# Side-chain replacements in a minibinder against a Parcubacteria phosphoribosyltransferase domain-containing protein

## The starting design

The starting design was an 81-residue helical minibinder directed at a phosphoribosyltransferase domain-containing protein from the Parcubacteria group. All structures and binding outcomes described here were computed, not measured.

Target sequence: MKPPCSCCRYYRGHEFEKDVDRLWQMLLDINFDGVYGPPRGGLTLATALSHRLDIPQFLDGPKSRQTLVVDDIADKGTTLRPFADKGNLIITLFYHKQSITIPNIWLHEKKNKFIIYFWEKQECVNKNKSRS

Starting binder sequence: QLTLEEVARLVKRQAKGDDTELYRRAYEARTRVLEAAREGEAAKRRATEEQVAMLREDYEKATDFKDKAILSSQIYQLEHQ

Co-folded model of the target and the binder:
Amino acid sequence: MKPPCSCCRYYRGHEFEKDVDRLWQMLLDINFDGVYGPPRGGLTLATALSHRLDIPQFLDGPKSRQTLVVDDIADKGTTLRPFADKGNLIITLFYHKQSITIPNIWLHEKKNKFIIYFWEKQECVNKNKSRS
Amino acid sequence: QLTLEEVARLVKRQAKGDDTELYRRAYEARTRVLEAAREGEAAKRRATEEQVAMLREDYEKATDFKDKAILSSQIYQLEHQ
Repeated sequence: MKPPCSCCRYYRGHEFEKDVDRLWQMLLDINFDGVYGPPRGGLTLATALSHRLDIPQFLDGPKSRQTLVVDDIADKGTTLRPFADKGNLIITLFYHKQSITIPNIWLHEKKNKFIIYFWEKQECVNKNKSRS
Repeated sequence: QLTLEEVARLVKRQAKGDDTELYRRAYEARTRVLEAAREGEAAKRRATEEQVAMLREDYEKATDFKDKAILSSQIYQLEHQ
């Protein structure tokens, strides 16, 4: 296995477990009625937090303003815009500064890299990008 | 601009001669740099602790769950930076 070029960032399982633990510690005293992660990108984090916080996971959208909304990244921000407009707390693993929606909490800045999540079957497709 | 490592290297090069006044000055300069670094670290830690204390007060006053969550995240990040 060869690491990708500088254009990619792998997000691995051990990093995810650490990040879920961090979010759990930030949120354990906050009462949410549940958690929603827009499919498909938000499902993994939503399921992990549903277990750690012992709250329901909703599949059809938030039930109220008290529903925690989570996603893997706020990249363009269009998926998250409606929930931010309704006042839900928005948490993402990654944030791209060009997103039209700013999460209330984000753990990592995307910068200029393509994020490859451990739960996806993707690989860096442009290993020659550093020559541009 | 000299780093602590560069100062230490200069002091070692002078240690071969019997130049007591130069050694004393180099030793005192190194000591002052180390003390200043320690004082700066202590001051930074104290400022962080004060900021956390202010955020914890805000957390206790907050009634909105979203505000509490945001404050909790800020406290956590300062405590684990």

The binder sat on the target through helix 4. Its Phe65, Ala69 and Ile70 covered a largely nonpolar patch containing target Ile30, Phe32 and Leu89, while its Ser73 and Tyr76 lay against target Met26. Binder Lys66 and Ser72 hydrogen-bonded to the backbone of target Gly87 and Met26, respectively, and binder Asp64, in the preceding loop, formed a salt bridge with target Arg65.

Each mutant was built from and compared with the reference, the best design up to that point.

## The helix 4 face

The mutant carrying F65L, Y76L and Q77R gave a large predicted loss and could not be placed reliably on the target. Binder Phe65 had rested against target Ile30, Phe32, Arg65 and Gln66, and binder Tyr76 against target Arg22, Gln25 and Met26. Leucines may fill these sites less well than aromatic rings, although the new charge at binder position 77, near target Met26 and Trp106, could also have contributed.

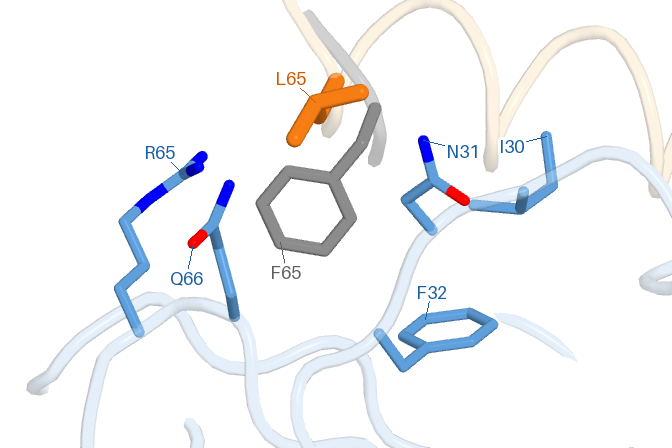
F65L beside target Ile30, Phe32, Arg65 and Gln66, with the mutant laid onto the earlier pose (old side chain gray, new one orange, target residues blue). Only one of the repeated predictions is pictured each time, with dashes for its possible hydrogen bonds; the text follows the consensus of the predictions, so the two can differ.

With A69Q, S73Q and Y76D, the binder was predicted to bind far worse, and its position was uncertain. Binder Ala69 had fitted against target Ile30 and Leu89, and binder Ser73 against target Met26 and Ile105. Long, polar glutamines probably suited these greasy sites poorly, while aspartate lacked the packing surface of tyrosine.

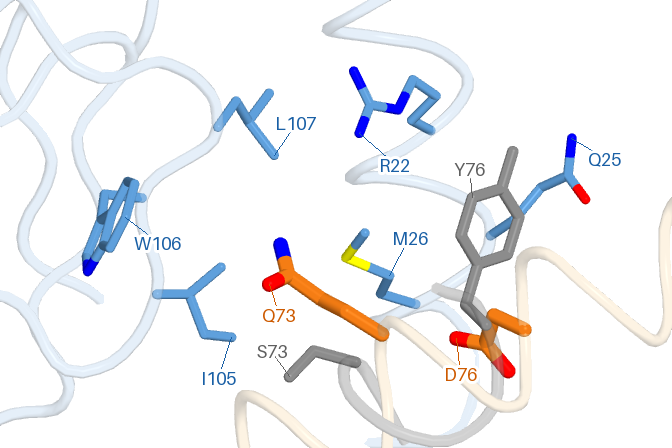
Y76D and S73Q near target Arg22, Gln25, Met26 and Ile105, with the mutant laid onto the earlier pose.

Combining D64R, I70W and S73K caused a large predicted loss, with no dependable binding arrangement. The first replacement turned the salt-bridge partner of target Arg65 into a like charge. The others put a bulky indole where isoleucine had met target Leu89 and Asn104, and a charge beside target Met26 and Ile105. Any of these could have been disruptive.

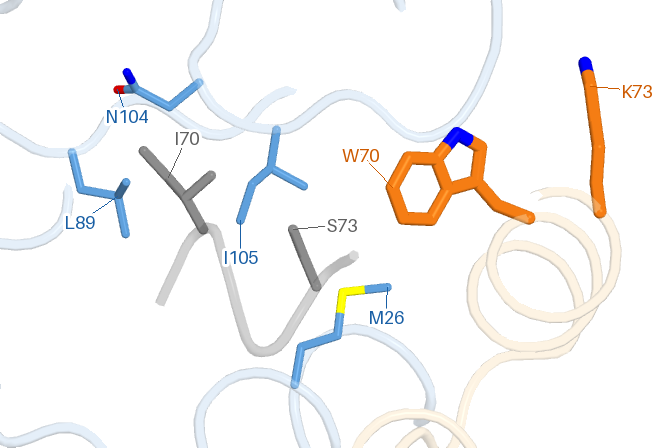
S73K and I70W near target Met26, Leu89, Asn104 and Ile105, with the mutant laid onto the earlier pose.

## Helix 1 and neighbouring positions

The single replacement Q14L was predicted to bind worse. Neither side chain at this helix 1 position made lasting contact with the target, so leucine had no evident nonpolar partner. Binder Lys66 lost its hydrogen bond to the backbone of target Gly87, suggesting an indirect effect.

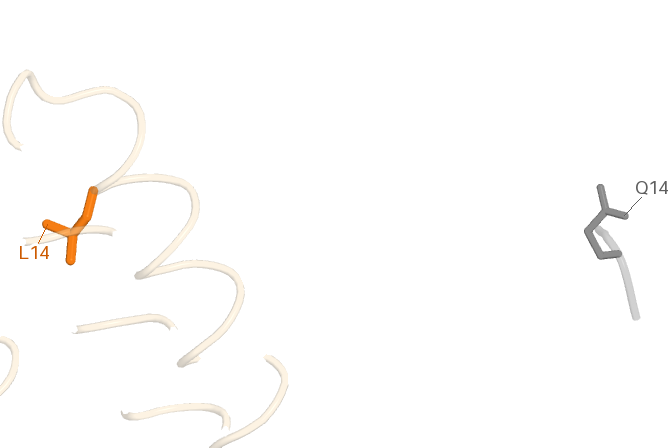
Q14L, with the old binder laid onto the new pose and no target residue near enough to draw.

V7Y, also in helix 1, produced a predicted gain and became the reference. Like the valine, the tyrosine made no stable target contact. However, binder Leu2 now packed against target Trp106 and binder Leu10 against target Ile102, although binder Glu6 approached the like-charged target Glu109. The larger ring may have shifted how helix 1 was presented, opening a second contact area.

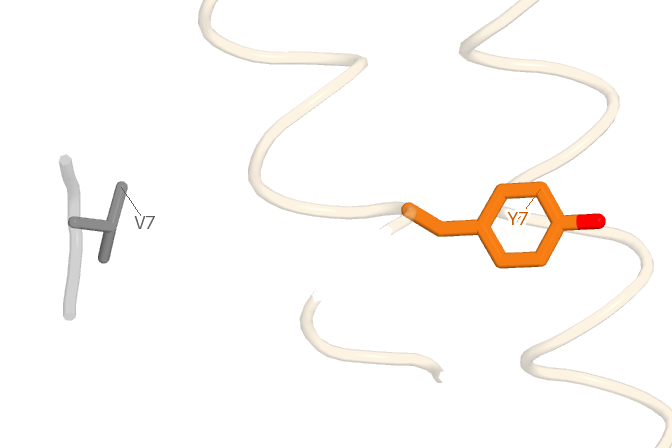
V7Y, with the old binder laid onto the new pose and no target residue within drawing range.

Pairing T3S with Q14L led to a predicted loss. Binder loop position 3 stayed clear of the target, and leucine did not keep the marginal contact of binder Gln14 with target Ile102. The new packing by binder Leu2 and Leu10 also vanished, which plausibly accounted for the outcome.

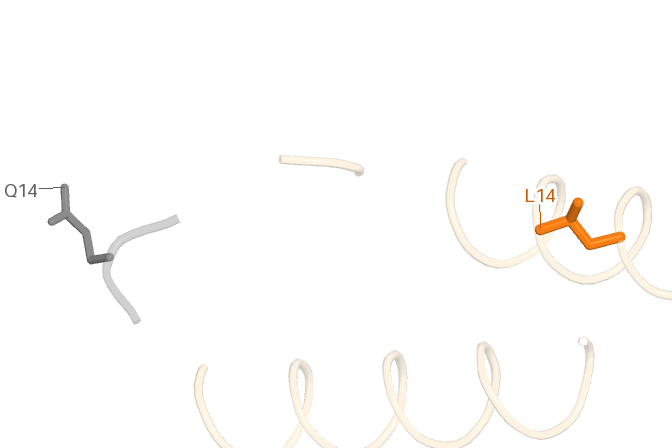
Q14L in the double mutant, with the old binder laid onto the new pose and no target residue close enough to show.

The S73A mutant, altered in helix 4, was predicted to bind worse. Alanine met target Met26 and Ile105 just as serine had, although binder Tyr59 in helix 3 lost its packing against target Ile30. The contacts did not reveal why the hydroxyl mattered.

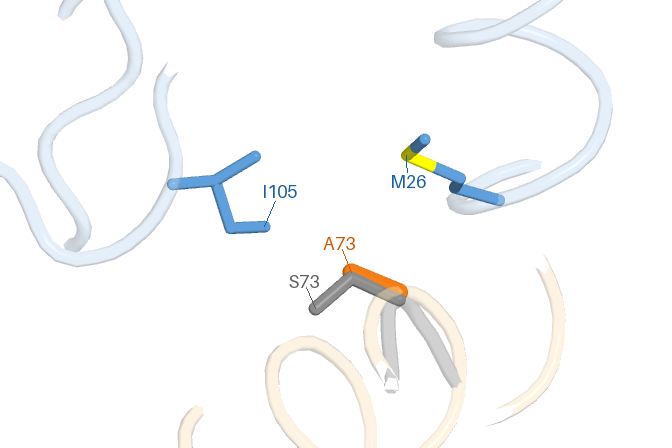
S73A beside target Met26 and Ile105.

Together, L10V, D19L and E28Q yielded a predicted gain and were carried forward. At binder position 10, the shorter valine kept target Trp106 but gave up Ile102. Binder loop position 19 lost a glancing contact with target Asn104, position 28 in helix 2 remained apart, and binder Tyr59 left target Ile30. These changes did not explain the gain, though removing two negative charges may have played a part.

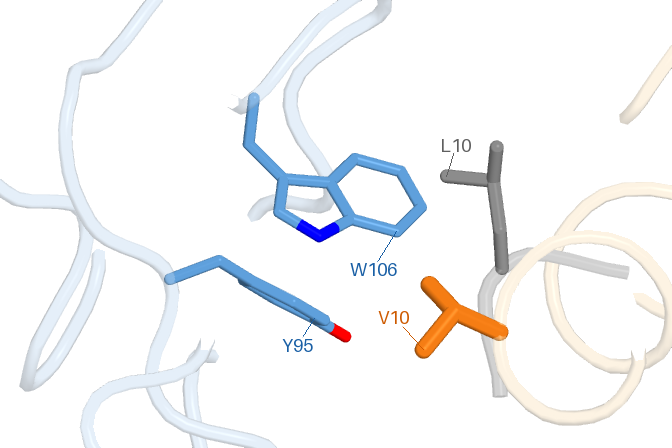
L10V near target Tyr95 and Trp106, with the old binder laid onto the new pose.

A large predicted loss followed Y7R, Y59W and F65M, and no reliable complex emerged. The mutant gave up the previously favorable binder Tyr7, enlarged a residue that only brushed target Asp29 and Ile30, and exchanged the ring of binder Phe65 for a flexible chain. That ring may have been needed beside target Ile30 and Phe32, but its role was not isolated.

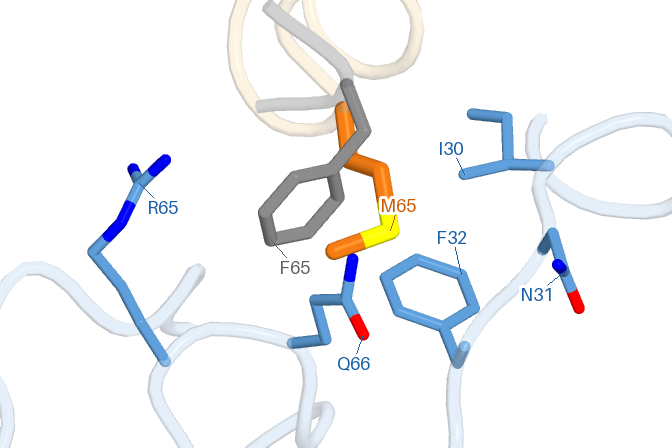
F65M beside target Ile30, Phe32, Arg65 and Gln66.

The Q14L and E60A mutant was predicted to bind better and became the reference. Binder Gln14 by now lay against target Ile102, and leucine preserved that contact with a better-matched nonpolar surface. Binder position 60, in helix 3, stayed off the target. Elsewhere, binder Arg9 reached target Lys97, binder Tyr59 regained target Ile30, and binder Tyr23 hydrogen-bonded to the backbone of target Asn104. Leucine may have helped only once a partner was within reach, or the gain may have come from E60A.

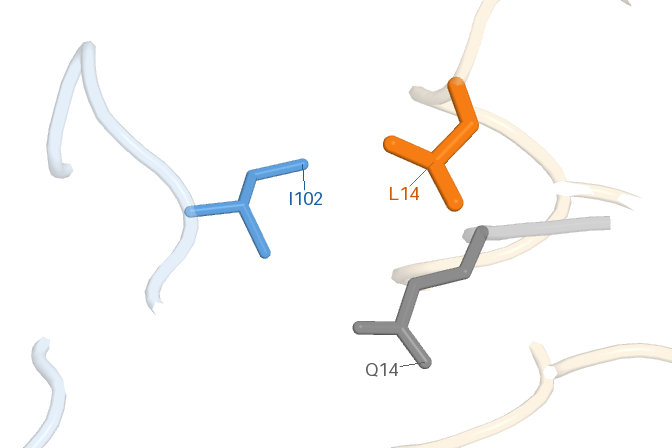
Q14L beside target Ile102, with the old binder laid onto the new pose.

## Helix 4 around target Asn104 and Met26

For R38E, I70V and S73A, the result was a large predicted loss. The charge reversal in helix 2 lay away from the target. Valine only grazed target Leu89 and Asn104, whereas isoleucine had packed against Asn104; alanine retained the serine's contacts. Binder Tyr23 and Tyr27 formed new hydrogen bonds with target Asn104, but binder Val10 left target Ile102 and binder Arg13 lost its bond to the backbone of target Lys97, suggesting a looser helix 1.

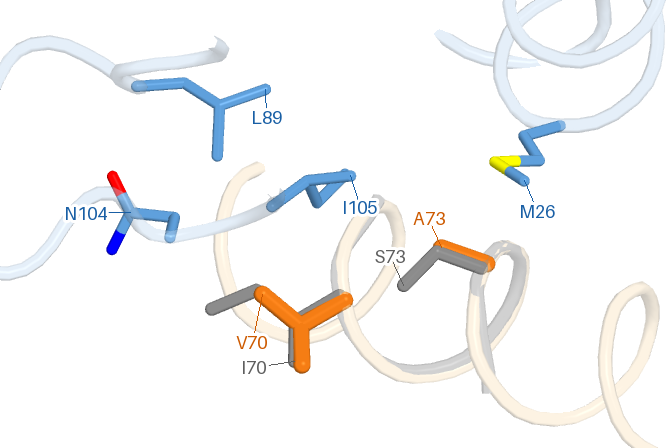
S73A and I70V among target Met26, Leu89, Asn104 and Ile105.

On its own, I70V was predicted to bind worse. Valine still met target Asn104, and binder Lys66 gained packing against target Gly87. Being one carbon smaller than isoleucine, valine probably filled the site less completely.

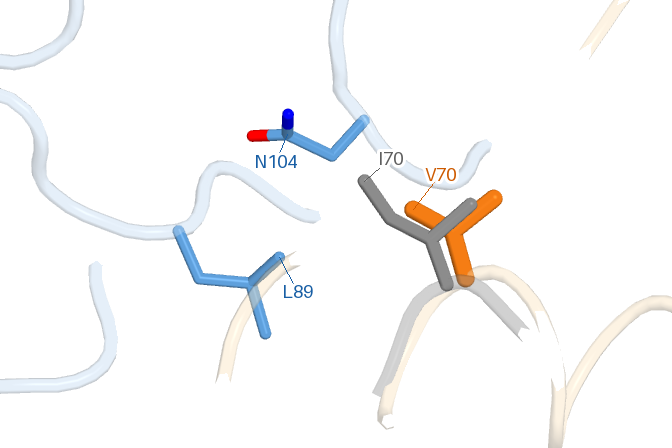
I70V beside target Leu89 and Asn104.

R56K with Q77W left predicted binding essentially unchanged, and the reference was kept. Binder position 56, in helix 3, touched nothing on the target. Tryptophan packed against target Met26 and Leu107, where glutamine had only skimmed Met26 and Trp106. Meanwhile, binder Val10 traded target Ile102 for Tyr95, and binder Tyr27 took over the backbone bond to target Asn104 from binder Tyr23. The extra nonpolar contact brought no net benefit.

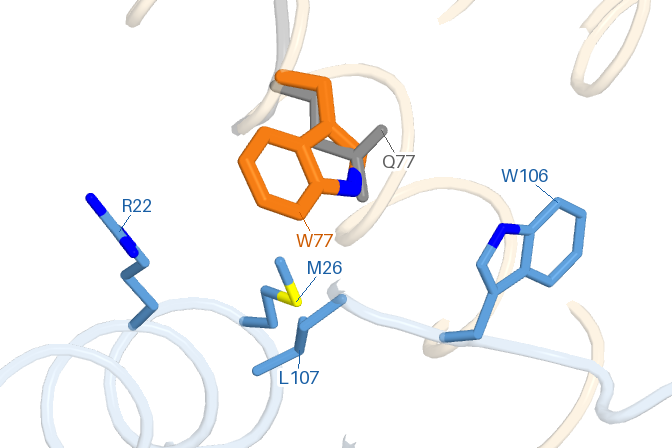
Q77W near target Arg22, Met26, Trp106 and Leu107.

The combination of L4V, I70V and S73A gave a predicted loss. Binder position 4, in helix 1, made no lasting target contact. Binder Val70 only skimmed target Leu89 and Asn104, binder Ala73 kept target Met26 and Ile105, and binder Arg9 left target Lys97. The outcome agreed with those of both helix 4 replacements made singly.

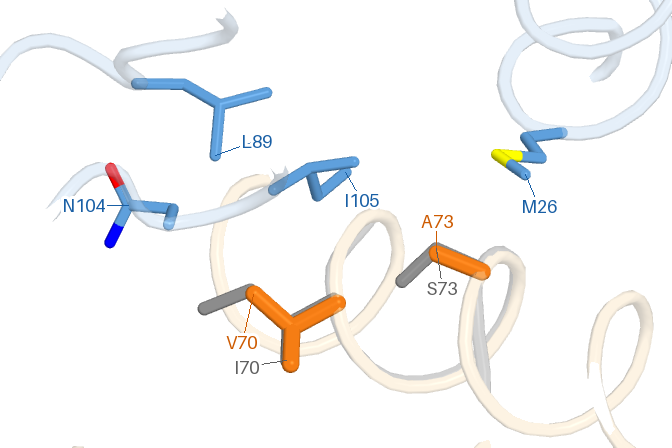
S73A and I70V near target Met26, Leu89, Asn104 and Ile105.

## The amino-terminal segment and helix 2

L4V alone was predicted to bind far worse, a larger loss than in the triple mutant, so the effects were not additive. Neither side chain engaged the target. Binder Arg9 lost both its packing against target Lys97 and a salt bridge with target Glu109, and binder Val10 left target Ile102. New contacts from binder Leu2 and Tyr27 did not compensate. Leucine, which favors helices more than valine, may have helped to position helix 1.

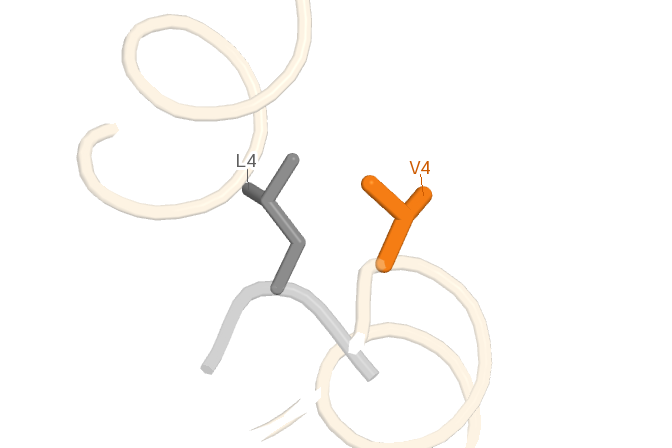
L4V, with no target residue near enough to draw.

Introducing L2E, R13T and V33A brought a large predicted loss. Binder Arg13 had hydrogen-bonded to target Tyr95 and the backbone of target Lys97 and Ser99 while lying against target Ile102; the short threonine kept none of this. Glutamate also abandoned the packing of binder Leu2 against target Trp106, while binder position 33 in helix 2 remained apart. Losing these anchors was the likeliest cause.

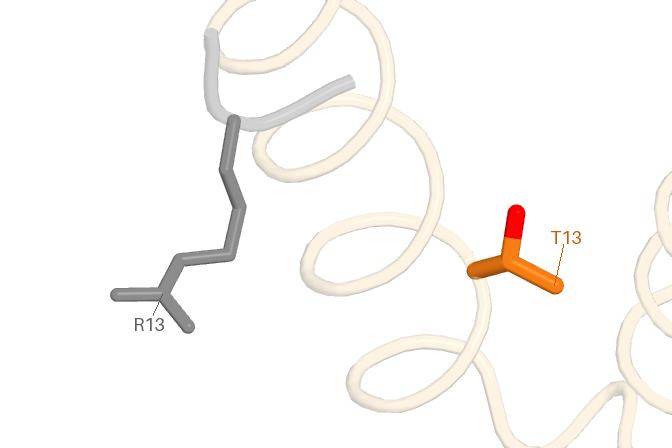
R13T, with the old binder laid onto the new pose and no target residue within drawing range.

The mutant bearing Y23F, S73A and Q74E was predicted to bind worse. Phenylalanine in helix 2 still packed against target Asn104 but, lacking a hydroxyl, lost the bond to its backbone. Binder Ala73 kept the serine's contacts, binder position 74 stayed off the target, and binder Tyr27 gained target Trp106. Since S73A had been unfavorable alone, the missing bond could not be assigned the blame.

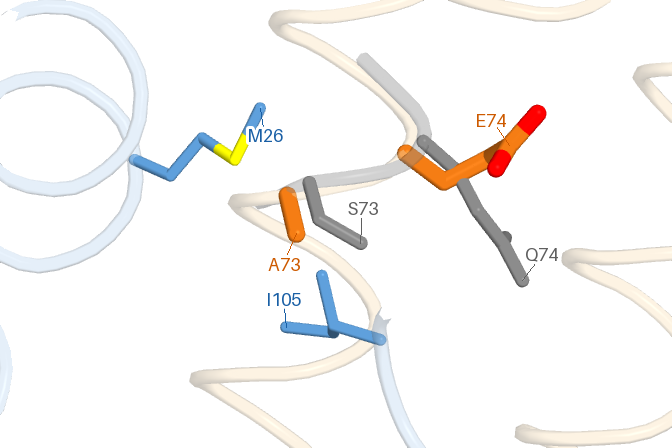
S73A and Q74E near target Met26 and Ile105.

With K12E, Y23Q and R24S came a predicted gain, and the replacements were retained. Binder positions 12 and 24 made no stable target contact, and glutamine gave up the tyrosine's hold on target Asn104. Binder Tyr27 supplied the backbone bond instead, so Tyr23 appeared dispensable. Binder Lys68 gained target Ile30, binder Leu2 moved from target Trp106 to Glu109, and binder Glu6 and Arg9 lost packing contacts. No single change explained the gain.

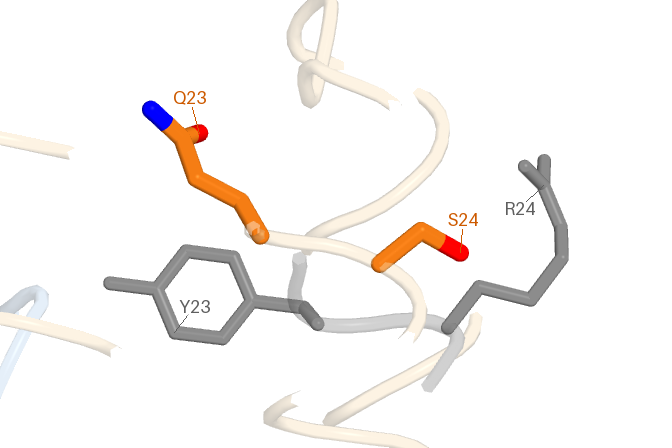
Y23Q and R24S, with the old binder laid onto the new pose and no target residue close enough to show.

## What the predictions favor at this site

The best design carried V7Y, L10V, K12E, Q14L, D19L, Y23Q, R24S, E28Q and E60A. It was predicted to bind far better than the starting design, with a confidently modelled interface.

Final binder sequence: QLTLEEYARVVERLAKGDLTELQSRAYQARTRVLEAAREGEAAKRRATEEQVAMLREDYAKATDFKDKAILSSQIYQLEHQ

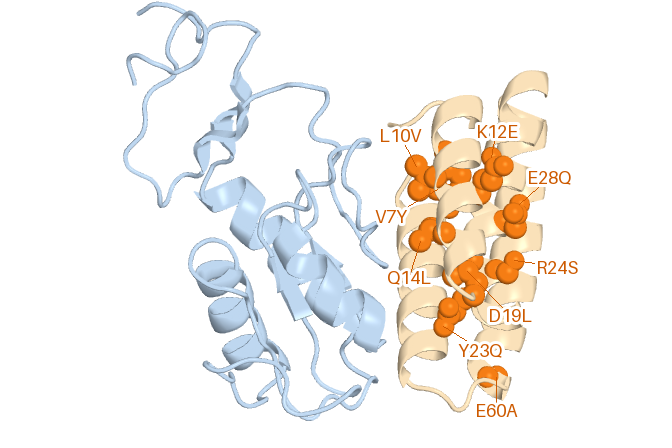
The whole final complex, with the target pale blue, the binder pale orange and side chains that differ from the start as orange spheres.

The predictions favored leaving helix 4 intact. Binder Ile70, beside target Leu89 and Asn104, and Ser73, beside target Met26 and Ile105, each outperformed a smaller replacement. Evidence from combined replacements also supported aromatic rings at binder positions 65 and 76, a small residue at 69, and an acid at 64 facing target Arg65. Binder Lys66 and Ser72, never varied, supplied bonds to the target backbone.

They also favored a second contact area on helix 1, apparently supported by binder Leu4. In the best design, binder Tyr7, Val10 and Leu14 together covered target Tyr95, Ile102 and Trp106 with aromatic and aliphatic surface. The long binder Arg13 bonded to target Tyr95 and the backbone of Lys97 and Ser99, and binder Tyr27 in helix 2 to the backbone of target Asn104.

The predictions argued against bulky or charged residues at the close-fitting centre of helix 4, against shortening the main packing and hydrogen-bonding anchors, and against treating binder positions without target contacts as free to change.